# Editing a nanobody against a Paenibacillus cofactor biosynthesis protein

The surface this nanobody covers is built from strands, the helices beside them and a short loop, and it mixes hydrophobic side chains with charged ones. It belongs to a dinitrogenase iron-molybdenum cofactor biosynthesis domain-containing protein from Paenibacillus, of which this sequence may be a single domain. All structures and binding outcomes here are computed, not measured.

Target: MRIAFASIDGRHIDGHFGLCTAFSIFELKGGRYRWLESRSVAERQDEAEHDCRMETRVQLIGDCTLLFVCSIGGEAEKRLRQEGIMTLKTESEAEIIPQLDRLLSLMKGDAPLWLLQALRRADKNK

Starting nanobody: QVQLVESGGGLVQAGGSLRLSCAASGRTSNTAAMGWFRQAPGKERESVAAIIVFFGLTHYADSVKGRFTISRDNSKNTVYLQMNSLKPEDTAVYYCAAYLYSFSFSADDVDYWGQGTQVTVSS

The two are predicted to dock like this:
Amino acid sequence: MRIAFASIDGRHIDGHFGLCTAFSIFELKGGRYRWLESRSVAERQDEAEHDCRMETRVQLIGDCTLLFVCSIGGEAEKRLRQEGIMTLKTESEAEIIPQLDRLLSLMKGDAPLWLLQALRRADKNK
Amino acid sequence: QVQLVESGGGLVQAGGSLRLSCAASGRTSNTAAMGWFRQAPGKERESVAAIIVFFGLTHYADSVKGRFTISRDNSKNTVYLQMNSLKPEDTAVYYCAAYLYSFSFSADDVDYWGQGTQVTVSS
């Protein structure tokens, strides 16, 4: 299962989905997590092309099933859900690693249905 | 499969405080998020505060930030809304909400609603 974090510094969740310039990607597998890569958003075009900026970011994380951000607009959240990506909003500058630790803790117990659903989507995405 | 019961509403003077409670029963282990909405007369129902159950991550409407605090007691499956520095414009019916599969905090994604509790703030 792959997880995207809107993050510039690779440590904190610090971005609005529509404006963030980078995503930090982690993989949860075999009871552990690992950092995969940082994905930079291409230099934005004219702001009049708002839908292009949203779709670029959706495509950039299209292999993920969870997204952590500080904020996201309703249209973008709906678009991500259509791609099978659940969005979790965090407080400003929340740290990435504690979120991964909590996810691993949930996976060790009886996983809630929303997490089982996310794991099934990850299998379909390969 | 989840039942939500609110309590703690009532009449309070401006500047006062109230604590709302929402007791969840039934199949609560599958709840992804819980929150509070409010609806004033002649207005649409609006999100007030929400909490992601397993992460303890909170979200607040700008109009209540710094005044209201959402919290959860996992051992009792109960969510609280501590409302401080109440204003007349906080007068509304407050609804508890539960989400099974969403963290959007949109009313459209709510799976279960409570019956509501009236909060009235007098000037």
């Amino acid at each position: 299962m792959r997880i995207a974090f809107a993050s510039i510094d690779g440590r904190h969740i610090d971005g609005h989905f529509g404006l963030c310039t980078a995503f930090s990607i982690f993989e949860l597998k075999g009871g552990r997590y690992r950092w995969l890569e940082s994905r930079s958003v291409a230099e934005r075009q004219d702001e009049a092309e708002h839908d292009c900026r949203m779709e670029t970011r959706v495509q950039l994380i299209g292999d993920c099933t969870l997204l952590f951000v500080c904020s996201i607009g309703g249209e973008a959240e709906k678009r991500l859900r259509q791609e099978g990506i659940m969005t979790l909003k965090t407080e400003s500058e929340a740290e990435i690693i504690p979120q991964l630790d909590r996810l691993l803790s949930l996976m060790k117990g009886d996983a809630p249905l929303w997490l089982l659903q996310a794991l099934r989507r990850a299998d379909k995405n390969k | 499969q989840v039942q939500l019961v609110e309590s703690g509403g009532g009449l309070v003077q401006a500047g006062g405080s109230l604590r709302l409670s929402c007791a969840a029963s039934g199949r609560t282990s599958n709840t992804a998020a819980m929150g509070w909405f409010r609806q004033a007369p002649g207005k649409e129902r609006e999100s007030v505060a929400a909490i992601i159950v397993f992460f303890g991550l909170t979200h607040y409407a700008d109009s209540v930030k710094g005044r209201f605090t959402i919290s959860r007691d996992n051992s009792k499956n109960t969510v609280y809304l501590q409302m401080n520095s109440l204003k007349p414009e906080d007068t509304a019916v407050y609804y508890c909400a539960a989400y099974l599969y969403s963290f959007s905090f949109s009313a459209d994604d709510v799976d279960y609603w409570g019956q509501g509790t009236q909060v009235t703030v007098s000037s």

Residues are numbered sequentially along each chain, with no antibody numbering scheme. The target's hydrophobic patch includes F68, M86 and L88 on the strands and L103, L106, L113 and W114 on the helices, bordered by charged residues such as E77, R81 and K89. The binder covers it with all three CDR loops. Each trial edits the template, meaning the best design so far, and is compared with it.

## Trial 1: N30D/L100I

N30D/L100I is predicted to boost binding. In CDR1, D30 keeps the asparagine's packing against the target's L113 and its hydrogen bond to that residue's backbone. In CDR3, L100 only grazed the target's W114, whereas I100 rests against L113. The added hydrophobic contact may outweigh the binder's F54 losing touch with W114, though neither edit is tested alone. The pair becomes the template.

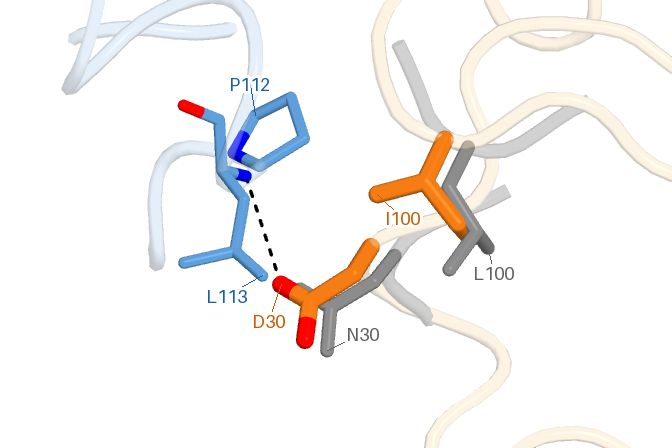
N30D/L100I beside the target's P112 and L113, with old side chains gray, new ones orange and target residues blue. The close-ups each come from a single predicted structure, whose polar contacts are dashed; the text counts only contacts that most of the models share.

## Trial 2: F103L

F103L scores far below the template and is dropped. The CDR3 phenylalanine lies across the target's M86, T87, L88 and W114, and with leucine the binder has no reliably modelled position. A broad, flat ring probably bridges strand and helix in a way the smaller side chain cannot.

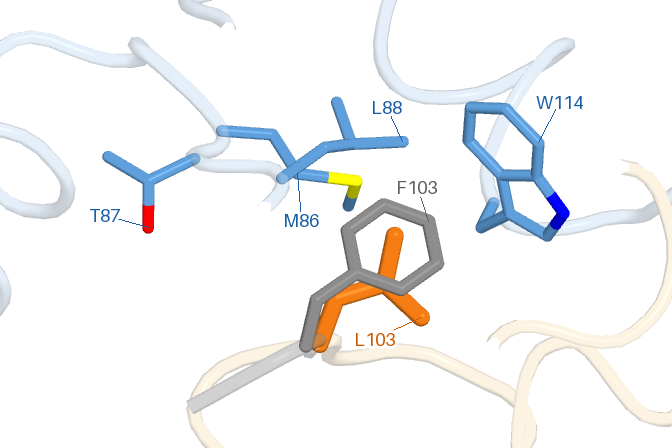
F103L with the target's M86, T87, L88 and W114.

## Trial 3: S104Y

S104Y is predicted to be neutral. The CDR3 serine only skims the target's E77, R81 and K89. Tyrosine leans on E77 and R81 and hydrogen-bonds to the backbone of the target's I85, but the binder's I52 loses contact with L88. Gains and losses may cancel, and the template keeps its serine.

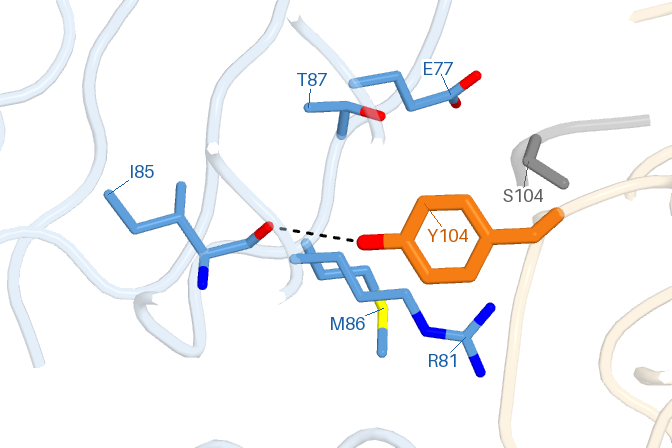
S104Y with the target's E77, R81, I85, M86 and T87.

## Trial 4: F55L

F55L is predicted to diminish binding sharply. From CDR2, F55 nestles among the target's F68, L88, Q99, R102, L103 and W114. Leucine leaves the docking uncertain, suggesting that being hydrophobic is not enough here and that the ring's shape matters. F55 stays.

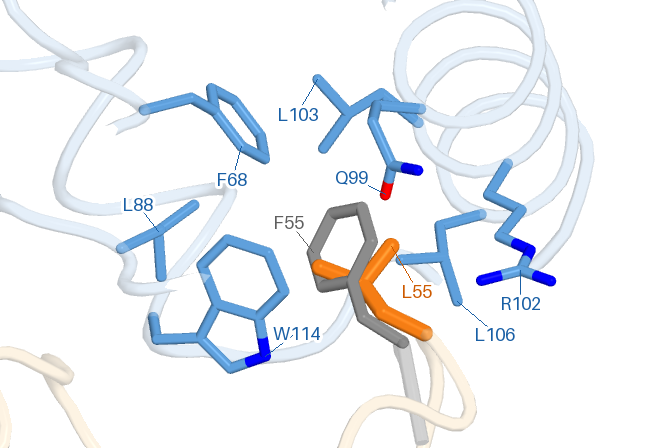
F55L amid the target's F68, L88, Q99, R102, L103, L106 and W114.

## Trial 5: D109T

With D109T, predicted binding is about unchanged. The CDR3 aspartate forms a salt bridge with the target's R81, and threonine simply rests against that arginine. The charge pair thus appears dispensable in this template, which carries on unedited.

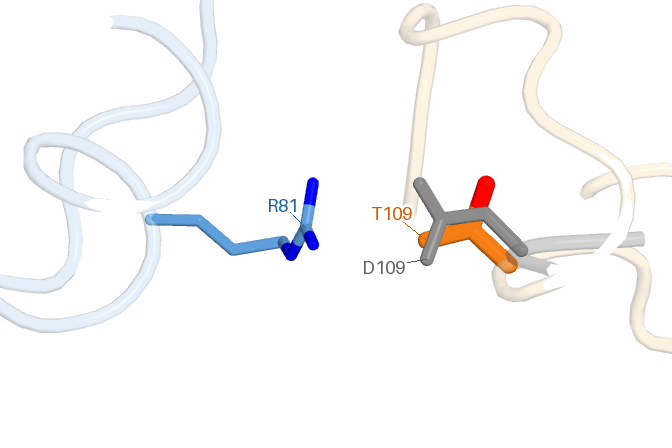
D109T next to the target's R81.

## Trial 6: S104D/F105N

S104D/F105N is predicted to bind much worse and is discarded. In the template's CDR3, S104 lightly meets the target's E77, R81 and K89, while F105 lies against K89. The variant cannot be placed with confidence. An acid near E77 could be to blame, as could the loss of the ring.

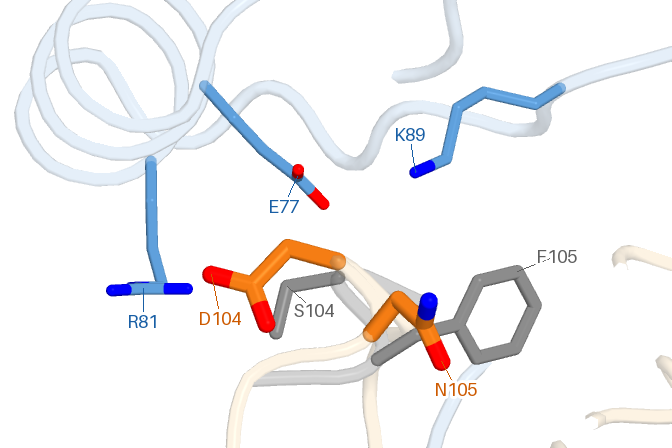
S104D/F105N laid onto the earlier design's pose, with the target's E77, R81 and K89.

## Trial 7: S102D/F105T

S102D/F105T also scores far below the template, with no dependable binding geometry. S102, in CDR3, had only brushed the target's R81 and M86, and F105 had covered K89. This trial and the previous one both swap F105 for a smaller polar residue, hinting that the ring matters, but both also add an aspartate. Neither edit is kept.

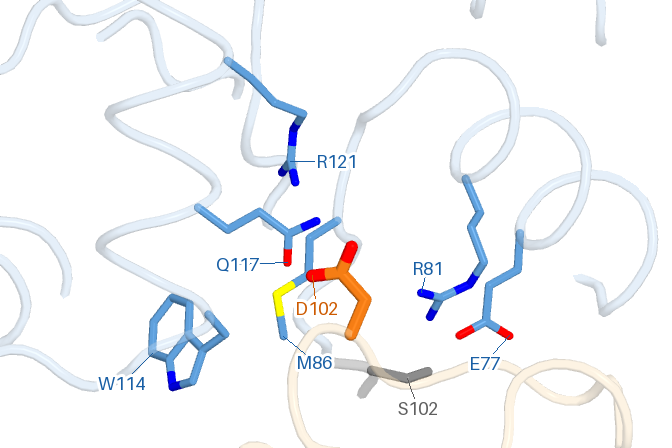
S102D with the target's E77, R81, M86, W114, Q117 and R121.

## Trial 8: D109L

D109L is predicted to be beneficial. Leucine trades the salt bridge for nonpolar contact with the target's R81. An arginine has a hydrocarbon stem beneath its charged tip, and leucine may cover it better than threonine does. L109 joins the template.

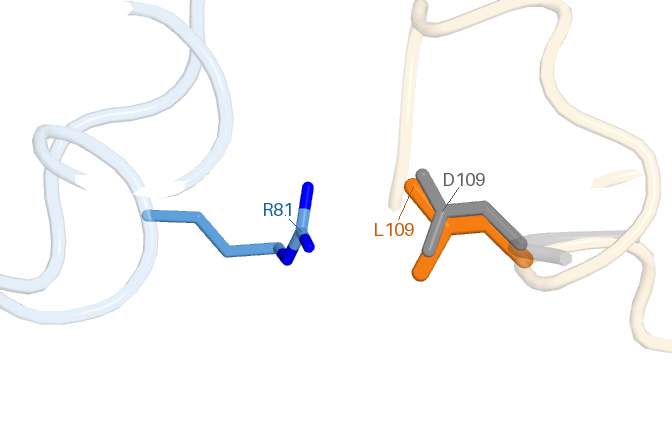
D109L next to the target's R81.

## Trial 9: S102R/L109V

S102R/L109V is predicted to be strongly deleterious. The template's S102 sits at the edge of the target's M86, and L109 against R81, but the variant finds no convincing placement. Arginine could crowd the site or repel R81, and valine has less reach than leucine. Since the similarly sized threonine was tolerated at 109, the arginine is the likelier suspect, though this is unproven. The template stands.

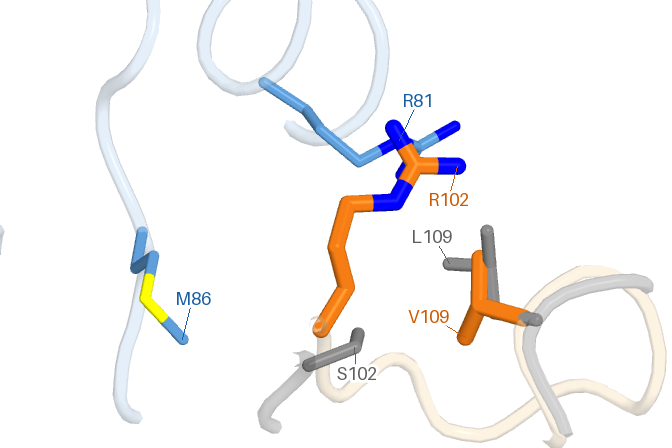
S102R/L109V laid onto the earlier design's pose, with the target's R81 and M86.

## Trial 10: A32V

Predicted binding falls steeply with A32V. The CDR1 alanine sits against the target's W114, and with valine the modelled complex becomes unreliable. There is probably no room for a branched side chain so close to the tryptophan, and A32 is retained.

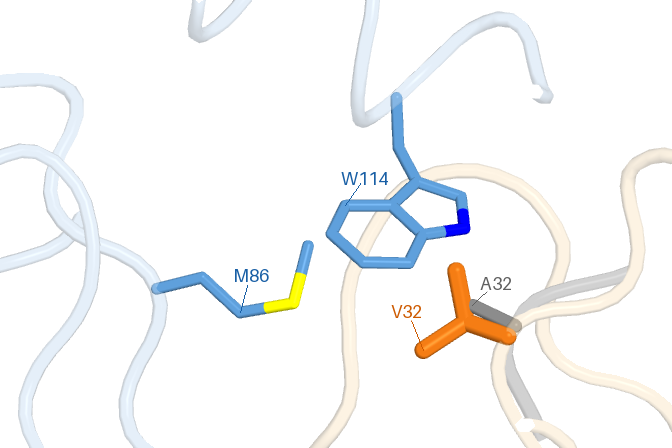
A32V with the target's M86 and W114.

## Trial 11: I52L/F54K

I52L/F54K scores far below the template and is set aside. In CDR2, L52 keeps the isoleucine's contact with the target's L88 and adds W114. K54, however, meets only P112, where phenylalanine also covered L106 and W114. The binder shifts and gains contacts, including a salt bridge from its K65 to the target's E91, but D30 and F55 lose their hydrogen bonds and F55 leaves L88. Putting a charge on the hydrophobic patch is a plausible cause, although I52L may contribute.

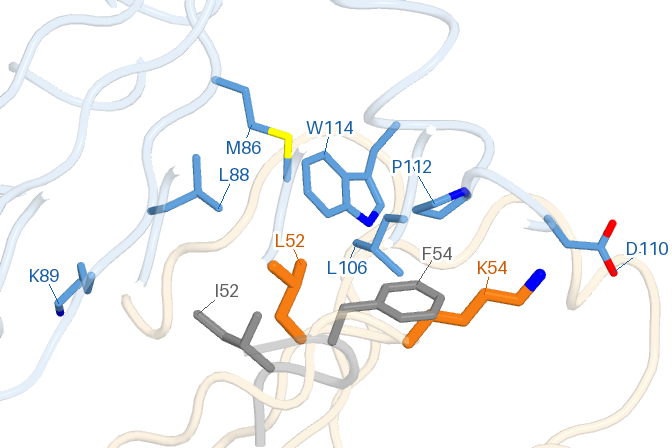
I52L/F54K with the target's M86, L88, K89, L106, D110, P112 and W114.

## Trial 12: D30Y/I100K

D30Y/I100K is predicted to bind far worse, and its position on the target is unresolved. Both original residues hold the target's L113, D30 with a backbone hydrogen bond and I100 with hydrophobic contact. Tyrosine may be too bulky for the first job and lysine too polar for the second. The template keeps D30 and I100.

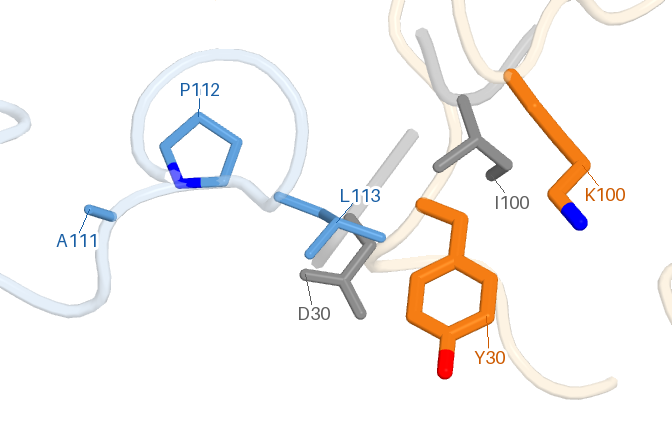
D30Y/I100K with the target's A111, P112 and L113.

## Trial 13: S29F/A33V

S29F/A33V scores above the template. In CDR1, S29 hardly reached the target's P112, whereas F29 spreads over D110, A111 and P112. Residue 33 makes no lasting target contact in either form. Elsewhere, the binder's L57 reaches F68, its H59 and Y60 hydrogen-bond to E91, and its F103 loses T87. Aromatic rings pair well with proline, making F29 an appealing explanation, but V33 could help by shaping the loop. Both are carried forward.

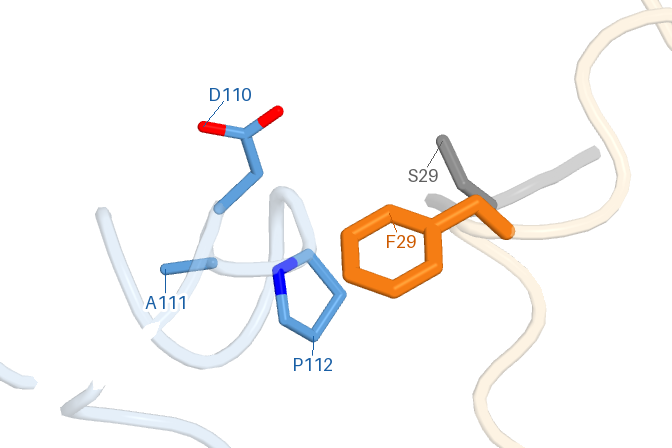
S29F against the target's D110, A111 and P112.

## Trial 14: F29Y/F55Y

F29Y/F55Y is predicted to diminish binding greatly. Y29 only grazes the target loop that F29 covered. Y55 keeps the target's F68 and Q99 but gives up L88, R102, L103 and W114 for K89 and T90. The binder's F54 moves from P112 toward R102 and L103, and its I52 and L57 lose contacts too. A hydroxyl may be hard to bury at 55, though the edits cannot be separated. Both phenylalanines stay.

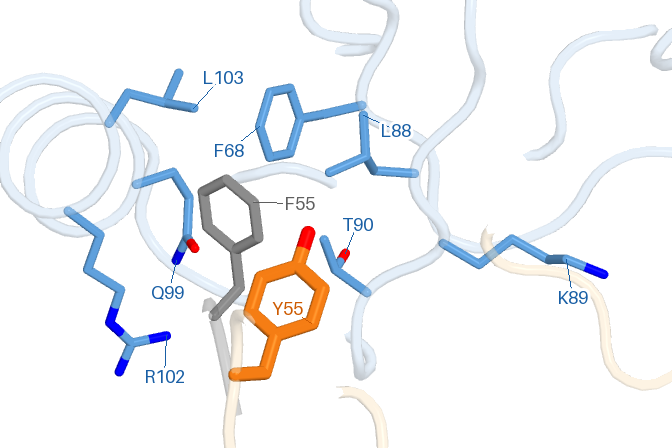
F55Y with the target's F68, L88, K89, T90, Q99, R102 and L103.

## Trial 15: L109D

L109D, which restores the starting residue, scores far below the template and yields no trustworthy docking. L109 now makes only glancing contact with the target's R81, and earlier templates accommodated aspartate, so the contacts do not explain a drop this large. The effect may depend on the edits made since. Leucine remains.

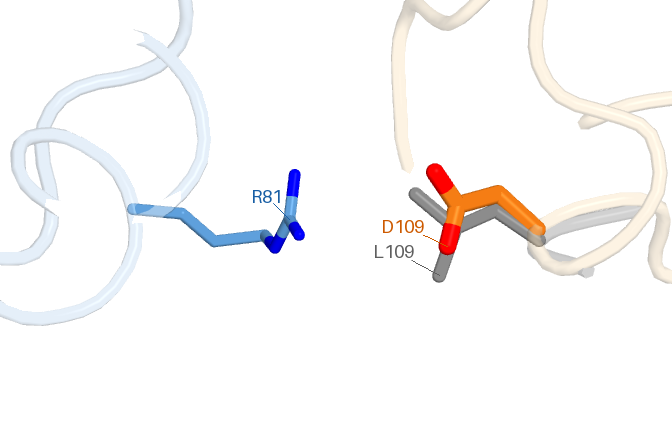
L109D laid onto the earlier design's pose, with the target's R81.

## Trial 16: T31I/Y99E

T31I/Y99E is predicted to bind better. T31 in CDR1 was just within reach of the target's W114, but I31 has no stable target contact, and neither does residue 99 in CDR3, before or after. The binder's T58 gains a backbone-to-backbone hydrogen bond with the target's E91. Its H59 and Y60 exchange their hydrogen bonds to E91 for packing against K89 and E91 respectively, while its F105 leaves K89. The benefit is presumably indirect, perhaps through loop shape. Both edits enter the template.

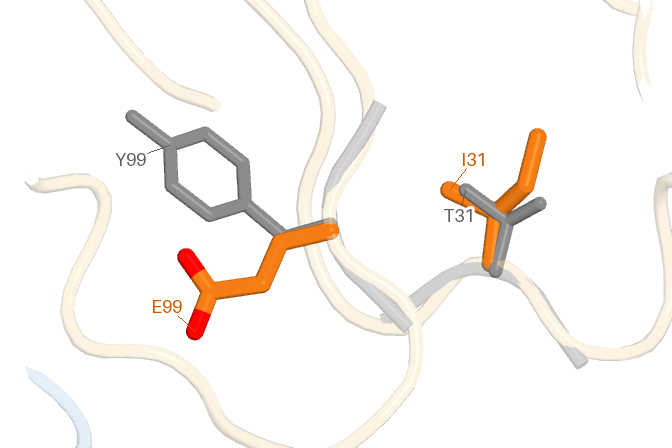
T31I/Y99E, with no target residue close enough to be drawn.

## Trial 17: A32T/F103W

A32T/F103W is predicted to be highly deleterious, leaving the binder without a well-defined placement. A32 and F103 both touch the target's W114, and F103 also covers M86 and L88. Threonine is branched like the valine tried at 32, and tryptophan is larger than phenylalanine, so either could overcrowd the site. The template is unchanged.

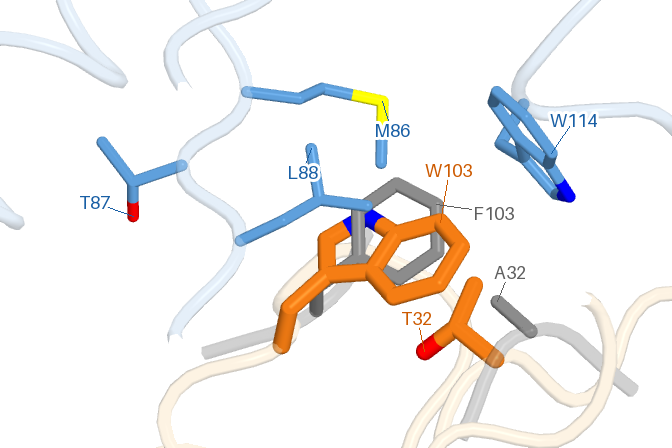
A32T/F103W with the target's M86, T87, L88 and W114.

## The final design

The best design is the template from trial 16, carrying S29F/N30D/T31I/A33V/Y99E/L100I/D109L. It is predicted to bind far better than the start, with a confidently modelled interface.

Final nanobody: QVQLVESGGGLVQAGGSLRLSCAASGRTFDIAVMGWFRQAPGKERESVAAIIVFFGLTHYADSVKGRFTISRDNSKNTVYLQMNSLKPEDTAVYYCAAEIYSFSFSADLVDYWGQGTQVTVSS

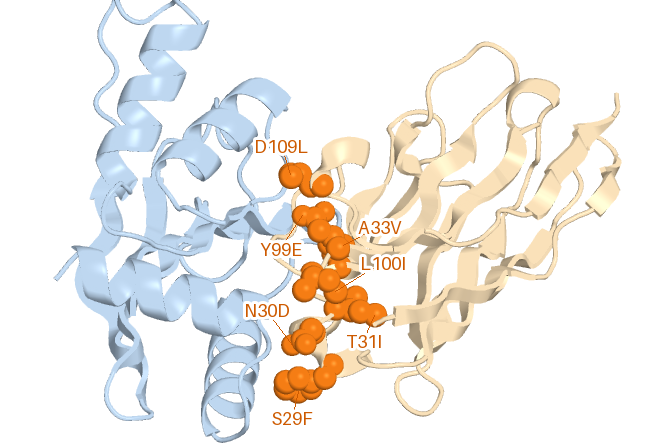
The final complex, with the target pale blue, the binder pale orange and side chains that differ from the start as orange spheres.

## What this target wants

The predictions favor a close hydrophobic fit around the target's L88 and W114. The binder's F55 and F103 carry this core, and leucine replaces neither. I52 and F54 flank them, and position 32 appears to need a side chain as small as alanine.

Around the core, the best design places F29 over the target's D110 to P112, D30 and I100 against L113, and CDR2 and the neighbouring framework along K89 to E91, though these features are not tested singly. Facing the target's R81, leucine at binder position 109 is favored over a salt-bridging aspartate, while position 104 accepts serine or tyrosine.

The predictions argue against shrinking the core rings or enlarging residue 32. More tentatively, since the evidence comes from paired edits, they disfavor tyrosine at 29, 30 or 55, tryptophan at 103, lysine at 54 or 100, a charge at 102, aspartate at 104 and small polar residues at 105.